Substitutions in a nanobody against a SmpA/OmlA lipoprotein domain

The target, a SmpA/OmlA domain-containing lipoprotein from Rhodocyclales: MIVVAMFALTACASHGTRFDMADVEAMQPGVTTYDEAVQKLGKPKAQNFAADGSKTVTWIYATALGARGTKIAFDKDGKMVRIMSKVE

The starting nanobody: QVQLQESGGGLVQPGGSLRLSCAASGRTSSRDQMSWFRQAPGKEREFVATALGFSGSTFYADSVQGRFTVSRDNAKNTVYLQMNSLKPEDTAVYYCAIDVFDVLAGFYEYWGQGTQVTVSS

Backbone model:
Amino acid sequence: MIVVAMFALTACASHGTRFDMADVEAMQPGVTTYDEAVQKLGKPKAQNFAADGSKTVTWIYATALGARGTKIAFDKDGKMVRIMSKVE
Amino acid sequence: QVQLQESGGGLVQPGGSLRLSCAASGRTSSRDQMSWFRQAPGKEREFVATALGFSGSTFYADSVQGRFTVSRDNAKNTVYLQMNSLKPEDTAVYYCAIDVFDVLAGFYEYWGQGTQVTVSS
């Protein structure tokens, strides 16, 4: 039964840093900074930079049972503009 | 892939109403975010409204709050924008967008072709 246990361990592997969507929803436009978002959500999966210095940042946490993700916009000064997308 | 088909744009008088529709097809989910943006001549594209997938939660830009209503028919994978009390400032090309979630790559953004809304007396 080692093969079944090995598959179960692989299937339970997680990707990304665990974060709660409640922490995302508590963030305040114009107040929450990018650095504060990283402290709460962990290392982002991806960032897209605009020419004006603003960026959109994606966080993903995935397990065998499901996934959650969010995409958040930050202005050129690193202040949150809005939550662009969330999936849970 | 994902295709977006928009409809409902046109010319209206100030104070009038229009309803935009955007149907998404292809590899989409009822959990994918669908949003409306607009771009007036000489301006940058700006956010208008978003309909969260299954939950039905909505978000609006301050400039349209109380006048525009976004809604979603998950069975048809279609988002609507009801625009009431239209003002000349609402004149723009309106774009539908969908953010498709992929657990490995994140969000892929797809855009419609845009539909012209003109508010003029």
């Amino acid at each position: 039964m080692i093969v079944v246990a090995m598959f179960a361990l692989t299937a339970c592997a997680s990707h990304g840093t665990r974060f709660d969507m409640a922490d995302v929803e508590a963030m305040q436009p114009g107040v929450t900074t990018y650095d504060e978002a990283v402290q709460k959500l962990g290392k982002p999966k991806a960032q897209n930079f605009a020419a004006d210095g603003s960026k959109t940042v994606t966080w993903i946490y995935a397990t065998a049972l499901g996934a959650r993700g969010t995409k958040i916009a930050f202005d050129k000064d690193g202040k949150m503009v809005r939550i662009m997308s969330k999936v849970e | 892939q994902v295709q977006l088909q928009e409809s409902g744009g046109g010319l209206v008088q100030p104070g009038g109403s229009l309803r935009l529709s955007c149907a998404a097809s292809g590899r989409t989910s009822s959990r994918d975010q669908m949003s409306w943006f607009r771009q007036a001549p000489g301006k940058e594209r700006e956010f208008v409204a978003t309909a969260l997938g299954f939950s039905g939660s909505t978000f609006y830009a301050d400039s349209v709050q109380g006048r525009f209503t976004v809604s979603r028919d998950n069975a048809k994978n279609t988002v609507y924008l009801q625009m009431n009390s239209l003002k000349p400032e609402d004149t723009a090309v309106y774009y539908c967008a969908i953010d498709v979630f992929d657990v490995l790559a994140g969000f892929y953004e797809y855009w419609g072709q845009g539909t012209q809304v003109t508010v003029s007396s």

The site examined lay mainly on the target's strands, at K45, T58, I60, A62, A67 to K71 and R82 to V87. It also took in M21 and E25 in helices and P29 and E88 in loops. Both chains were numbered sequentially, with no antibody numbering scheme. All structures and outcomes here were computed, so they are plausible predictions that no measurement has confirmed. The starting nanobody, which had no reliably modelled position on the target, served as the first running best.

Design 1. Three substitutions went into the binder's CDR3: F to Y at position 101, D to I at position 102 and L to H at position 104. The design came out behind in the prediction. It added two polar rings and removed a negative charge, but with no dependable pose before or after, the loss could not be traced to any one change.

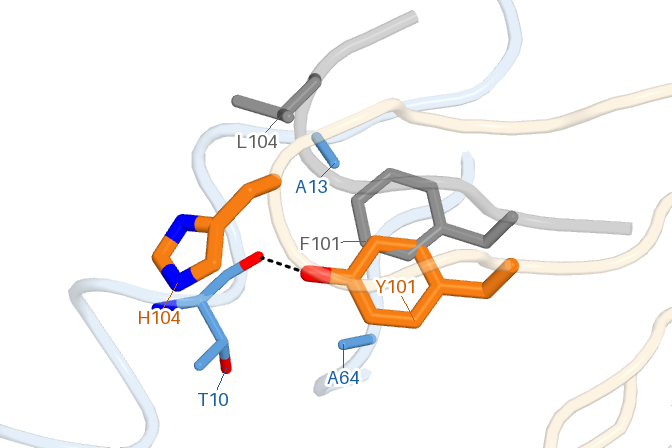
F to Y at 101 and L to H at 104 near target T10, A13 and A64, with the old binder laid onto the new pose (old side chains gray, new ones orange, target residues blue). In every panel, a dashed line is a polar contact in that particular model; the text goes by what most predictions agree on, which may be fewer bonds.

Design 2. D to T at position 99, in CDR3, was a predicted loss. Threonine kept a small polar side chain but gave up the carboxylate. The charge may have mattered, although the binder's placement remained too uncertain to identify a partner for it.

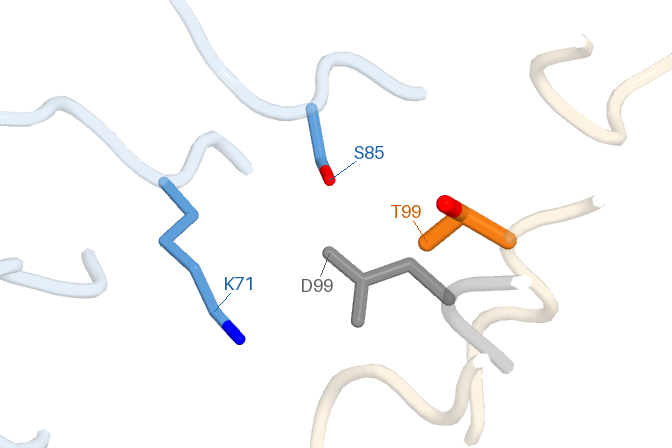
D to T at 99, with target K71 and S85.

Design 3. D to I at position 99, L to D at position 104 and F to S at position 107 were together predicted to diminish binding. They moved a negative charge along CDR3 and removed an aromatic ring. No trustworthy contacts were available to explain the result.

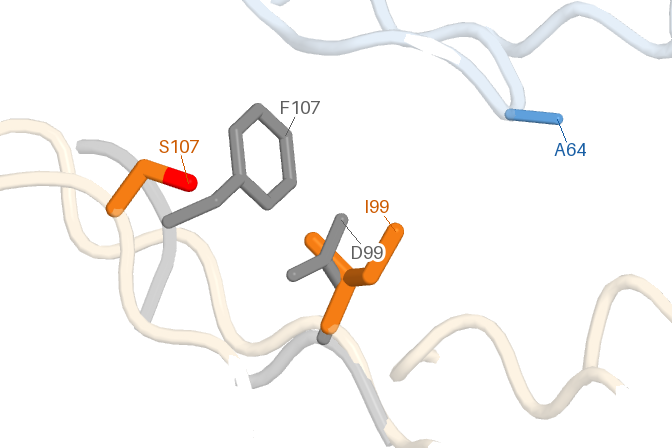
F to S at 107 and D to I at 99 near target A64, with the old binder laid onto the new pose.

Design 4. With F to I at position 101, the design fell behind the running best in the prediction. Isoleucine kept this CDR3 position hydrophobic, so greasiness alone was apparently not enough. The pose stayed unresolved.

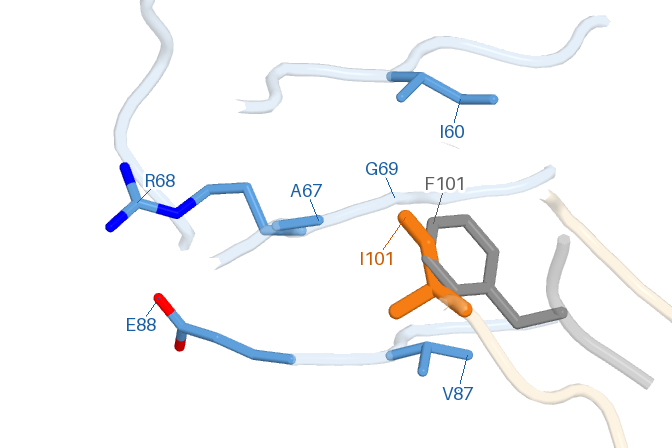
F to I at 101, with target I60, A67, G69 and V87.

Design 5. Combining D to A at position 99, L to Y at position 104 and F to Q at position 107 gave a predicted loss. As in design 3, CDR3 lost both the D99 charge and the F107 ring. Their separate effects could not be read, and no settled interface emerged.

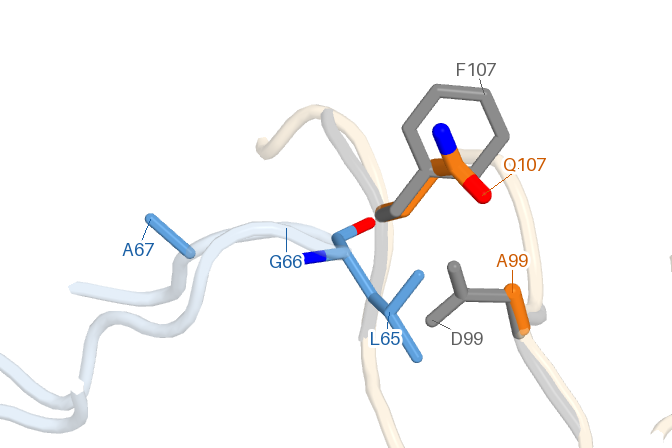
F to Q at 107 and D to A at 99 near target L65, G66 and A67, with the old binder laid onto the new pose.

Design 6. R to K at position 31, in CDR1, left the prediction about level. The swap preserved a long, positively charged side chain, and the binder still lacked a definite placement. The substitution was not kept.

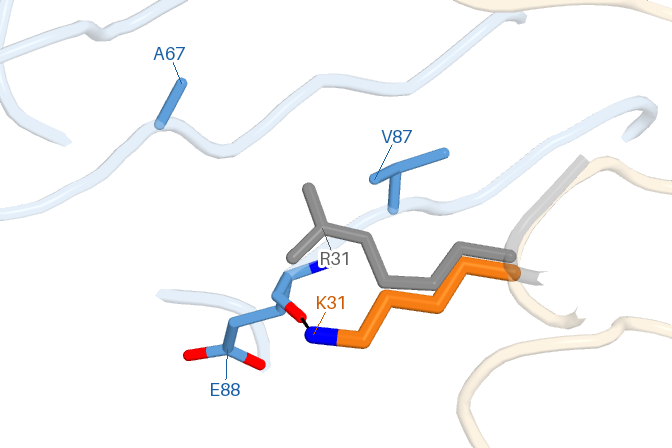
R to K at 31, with target A67, V87 and E88.

Design 7. F to G at position 107 was predicted to diminish binding. Glycine removed the whole side chain and would tend to loosen CDR3. Either effect could have been responsible, since there were no reliable contacts to compare.

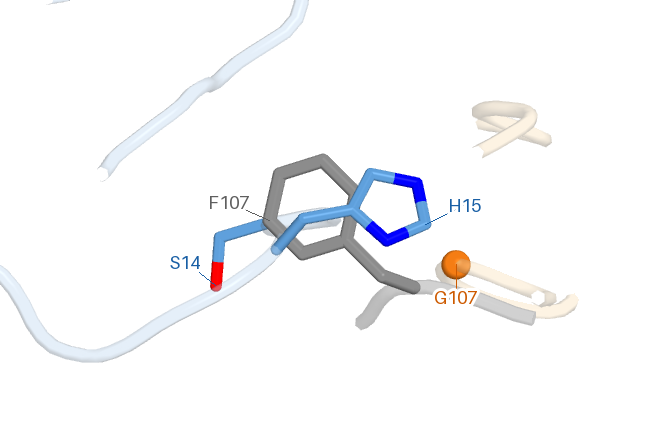
F to G at 107 near target S14 and H15, with the old binder laid onto the new pose.

Design 8. F to R at position 101 came out behind in the prediction. A flexible, charged chain replaced a flat nonpolar ring. The uncertain pose gave no structural reason for the loss.

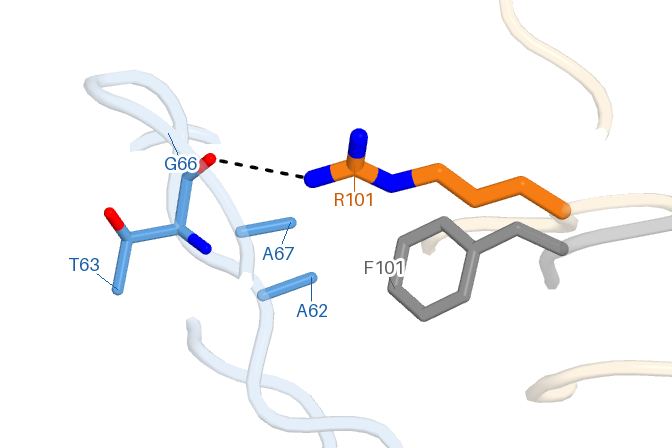
F to R at 101 near target A62, T63, G66 and A67, with the old binder laid onto the new pose.

Design 9. A predicted loss followed F to Y at position 107. The ring was retained and only a hydroxyl added. Taken with design 7, this suggested a preference for phenylalanine itself, though neither variant docked convincingly.

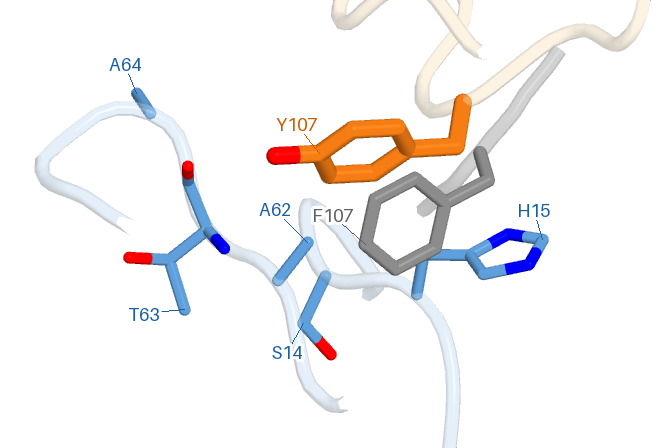
F to Y at 107 near target S14, H15 and A62 to A64, with the old binder laid onto the new pose.

Design 10. F to Y at position 101, this time alone, came out behind in the prediction. Its pose was again doubtful. Isoleucine, arginine and tyrosine had now each fared worse than F101, which pointed to a need for a ring without a polar group.

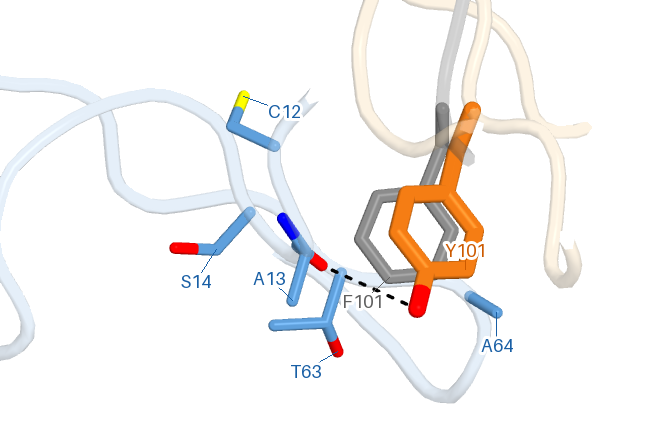
F to Y at 101 near target C12 to S14, T63 and A64, with the old binder laid onto the new pose.

Design 11. Q to N at position 33, in CDR1, made no real difference to the prediction. The side chain became one carbon shorter but kept its amide, and the binder's placement stayed ambiguous. The starting sequence remained the running best.

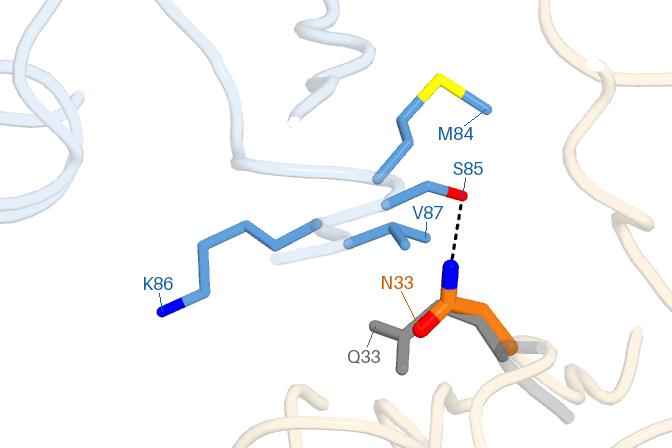
Q to N at 33, with target M84 to V87.

Design 12. Q to A at position 33 produced a large predicted gain and became the running best. The binder now had a well-defined pose, with A33 resting against target S85. A methyl group probably let it lie close to this strand, where the bulkier, polar amides of glutamine and asparagine did not fit as well.

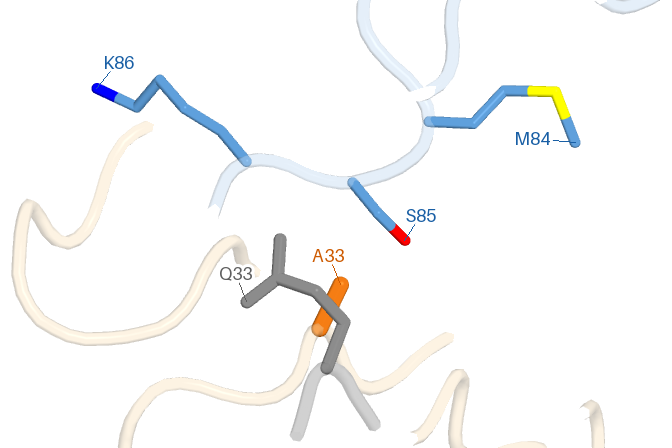
Q to A at 33, with target M84, S85 and K86.

Design 13. S to R at position 55 in CDR2 was combined with L to I at position 104 and F to I at position 107 in CDR3. The design came out far behind in the prediction, and the defined pose was lost. In the running best, S55 had only grazed target K86, and L104 had made a backbone hydrogen bond to target K45. F107 had covered target T58, G69, T70, K71, S85 and V87. Losing that broad ring contact was a plausible cause, in keeping with designs 7 and 9, but the three substitutions were not separated.

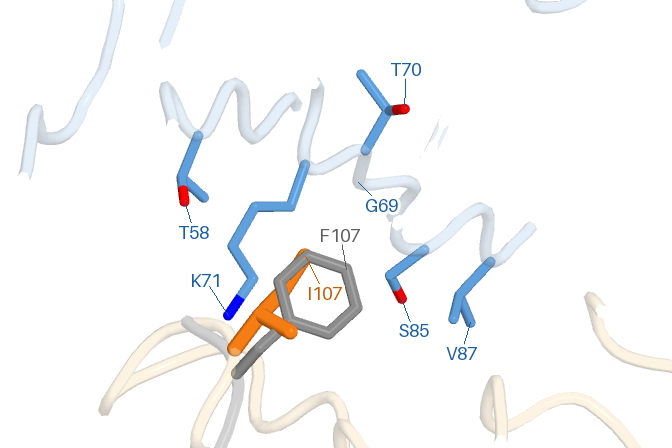
F to I at 107, with target T58, G69, T70, K71, S85 and V87.

Design 14. L to Y at position 52, in CDR2, was predicted to boost binding greatly and was carried forward alongside A33. Leucine had lain against target I83, S85 and K86. Tyrosine kept those contacts and added a hydrogen bond to the I83 backbone, so it probably suited this strand by offering both a flat packing surface and a polar tip. Nearby, binder S57 gained a hydrogen bond to target K86, and binder F59 shifted from target I83 to P29. Binder F101 lost its contact with target R68.

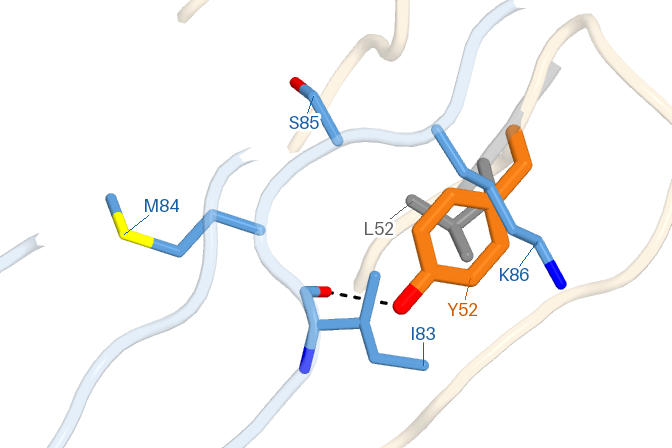
L to Y at 52, with target I83 to K86.

Design 15. S to K at position 55 and S to D at position 57 in CDR2, together with Y to R at position 108 in CDR3, came out ahead in the prediction. All three entered the running best. Where S57 had hydrogen-bonded to target K86, D57 packed against that lysine and formed a salt bridge with it, though it also sat near the like charge of target E25. Positions 55 and 108 had no persistent target contact before or after. Elsewhere, binder F54 picked up a contact with target E25, and binder E109 formed a salt bridge with target K71. The new charge pairs may have outweighed the repulsion, but no single substitution could be credited.

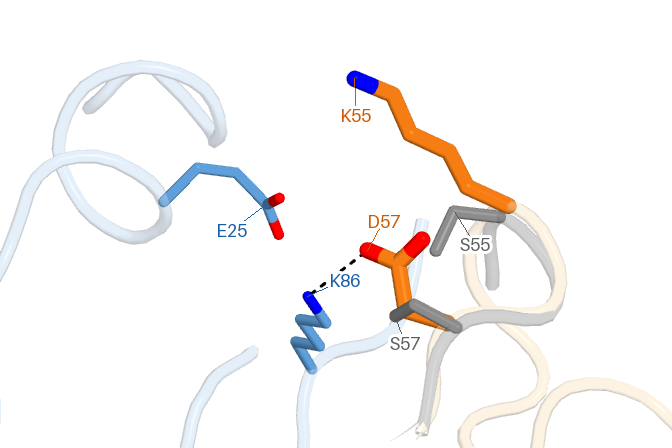
S to D at 57 and S to K at 55, with target E25 and K86.

Design 16. Y to P at position 52 brought a large predicted loss. Tyrosine's hydrogen bond to the target I83 backbone and its packing on I83, S85 and K86 all disappeared, and proline made no lasting contact. Binder F54 also came off target M21 and E25. A new backbone hydrogen bond from binder K55 to target K86 did not compensate, nor did the separation of D57 from target E25. Proline was probably too short to reach the strand as leucine and tyrosine had, and may have reshaped CDR2.

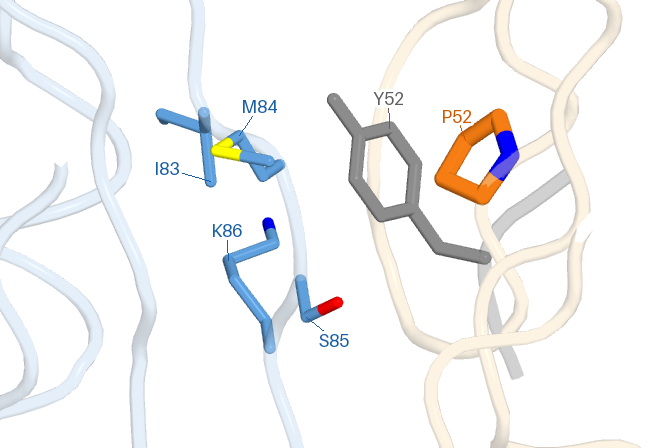
Y to P at 52, with target I83 to K86.

Design 17. F to K at position 54, in CDR2, left predicted binding essentially unchanged and was not kept. Phenylalanine had touched target M21, E25, K86 and E88, whereas lysine held no consistent contact, even with the two glutamates. Binder Y52 also lost its packing on target S85, and D57 its packing on K86. The contacts did not explain why so many losses cost so little.

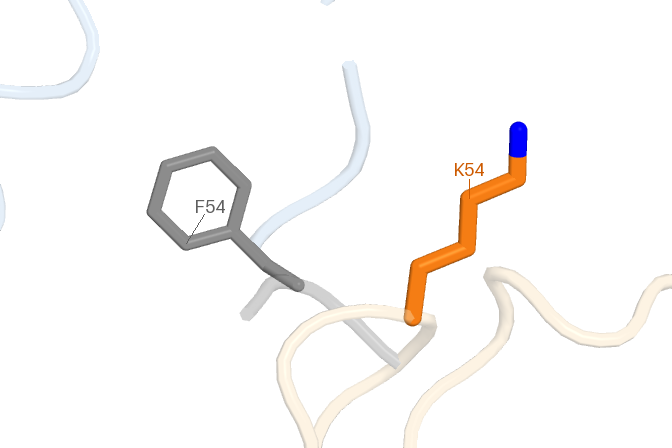
F to K at 54, with the old binder laid onto the new pose and no target residue close enough to be drawn.

The overall best was design 15, which came out far ahead of the start in the prediction and had a confidently modelled interface. It carried A33, Y52, K55, D57 and R108.

Its sequence: QVQLQESGGGLVQPGGSLRLSCAASGRTSSRDAMSWFRQAPGKEREFVATAYGFKGDTFYADSVQGRFTVSRDNAKNTVYLQMNSLKPEDTAVYYCAIDVFDVLAGFREYWGQGTQVTVSS

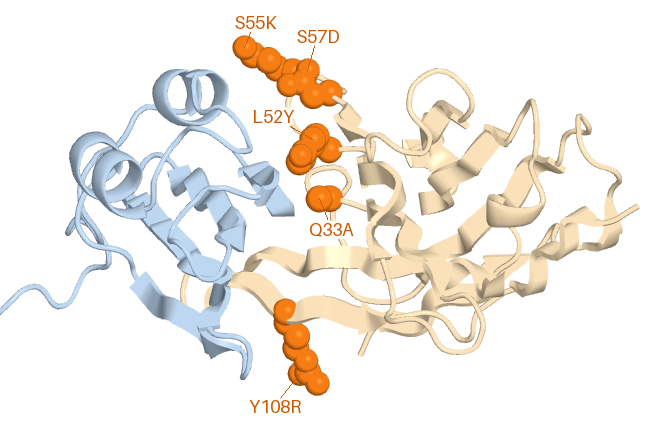
The final complex, with the target pale blue, the binder pale orange and the side chains that differ from the start as orange spheres.

The predictions favored a binder that lay close along the target strand from R82 to V87. The clearest gains came from a very small side chain at binder position 33, against target S85, and from tyrosine at 52, which combined packing with a hydrogen bond to the target I83 backbone. Binder F37, F47 and F59 surrounded target R82, but were never varied.

In CDR3, the predictions favored phenylalanine at 101, over target I60, A67, G69 and V87, and at 107, over the patch around target G69 and T70. They also favored aspartate at 99, which in the final model paired with target K71 and hydrogen-bonded to S85. These contacts offered a likely reason for the early losses, although those designs had no reliable poses. Acidic side chains appeared to suit the target's lysines more generally, with binder E109 at K71 and D57 at K86, though D57 was only introduced alongside other changes.

The choices the predictions disfavored were an amide at 33, proline at 52, loss of the acid at 99, and every replacement tried for F101 or F107, even tyrosine. Position 54 tolerated lysine despite its many contacts as phenylalanine, so touching the target did not by itself make a residue important.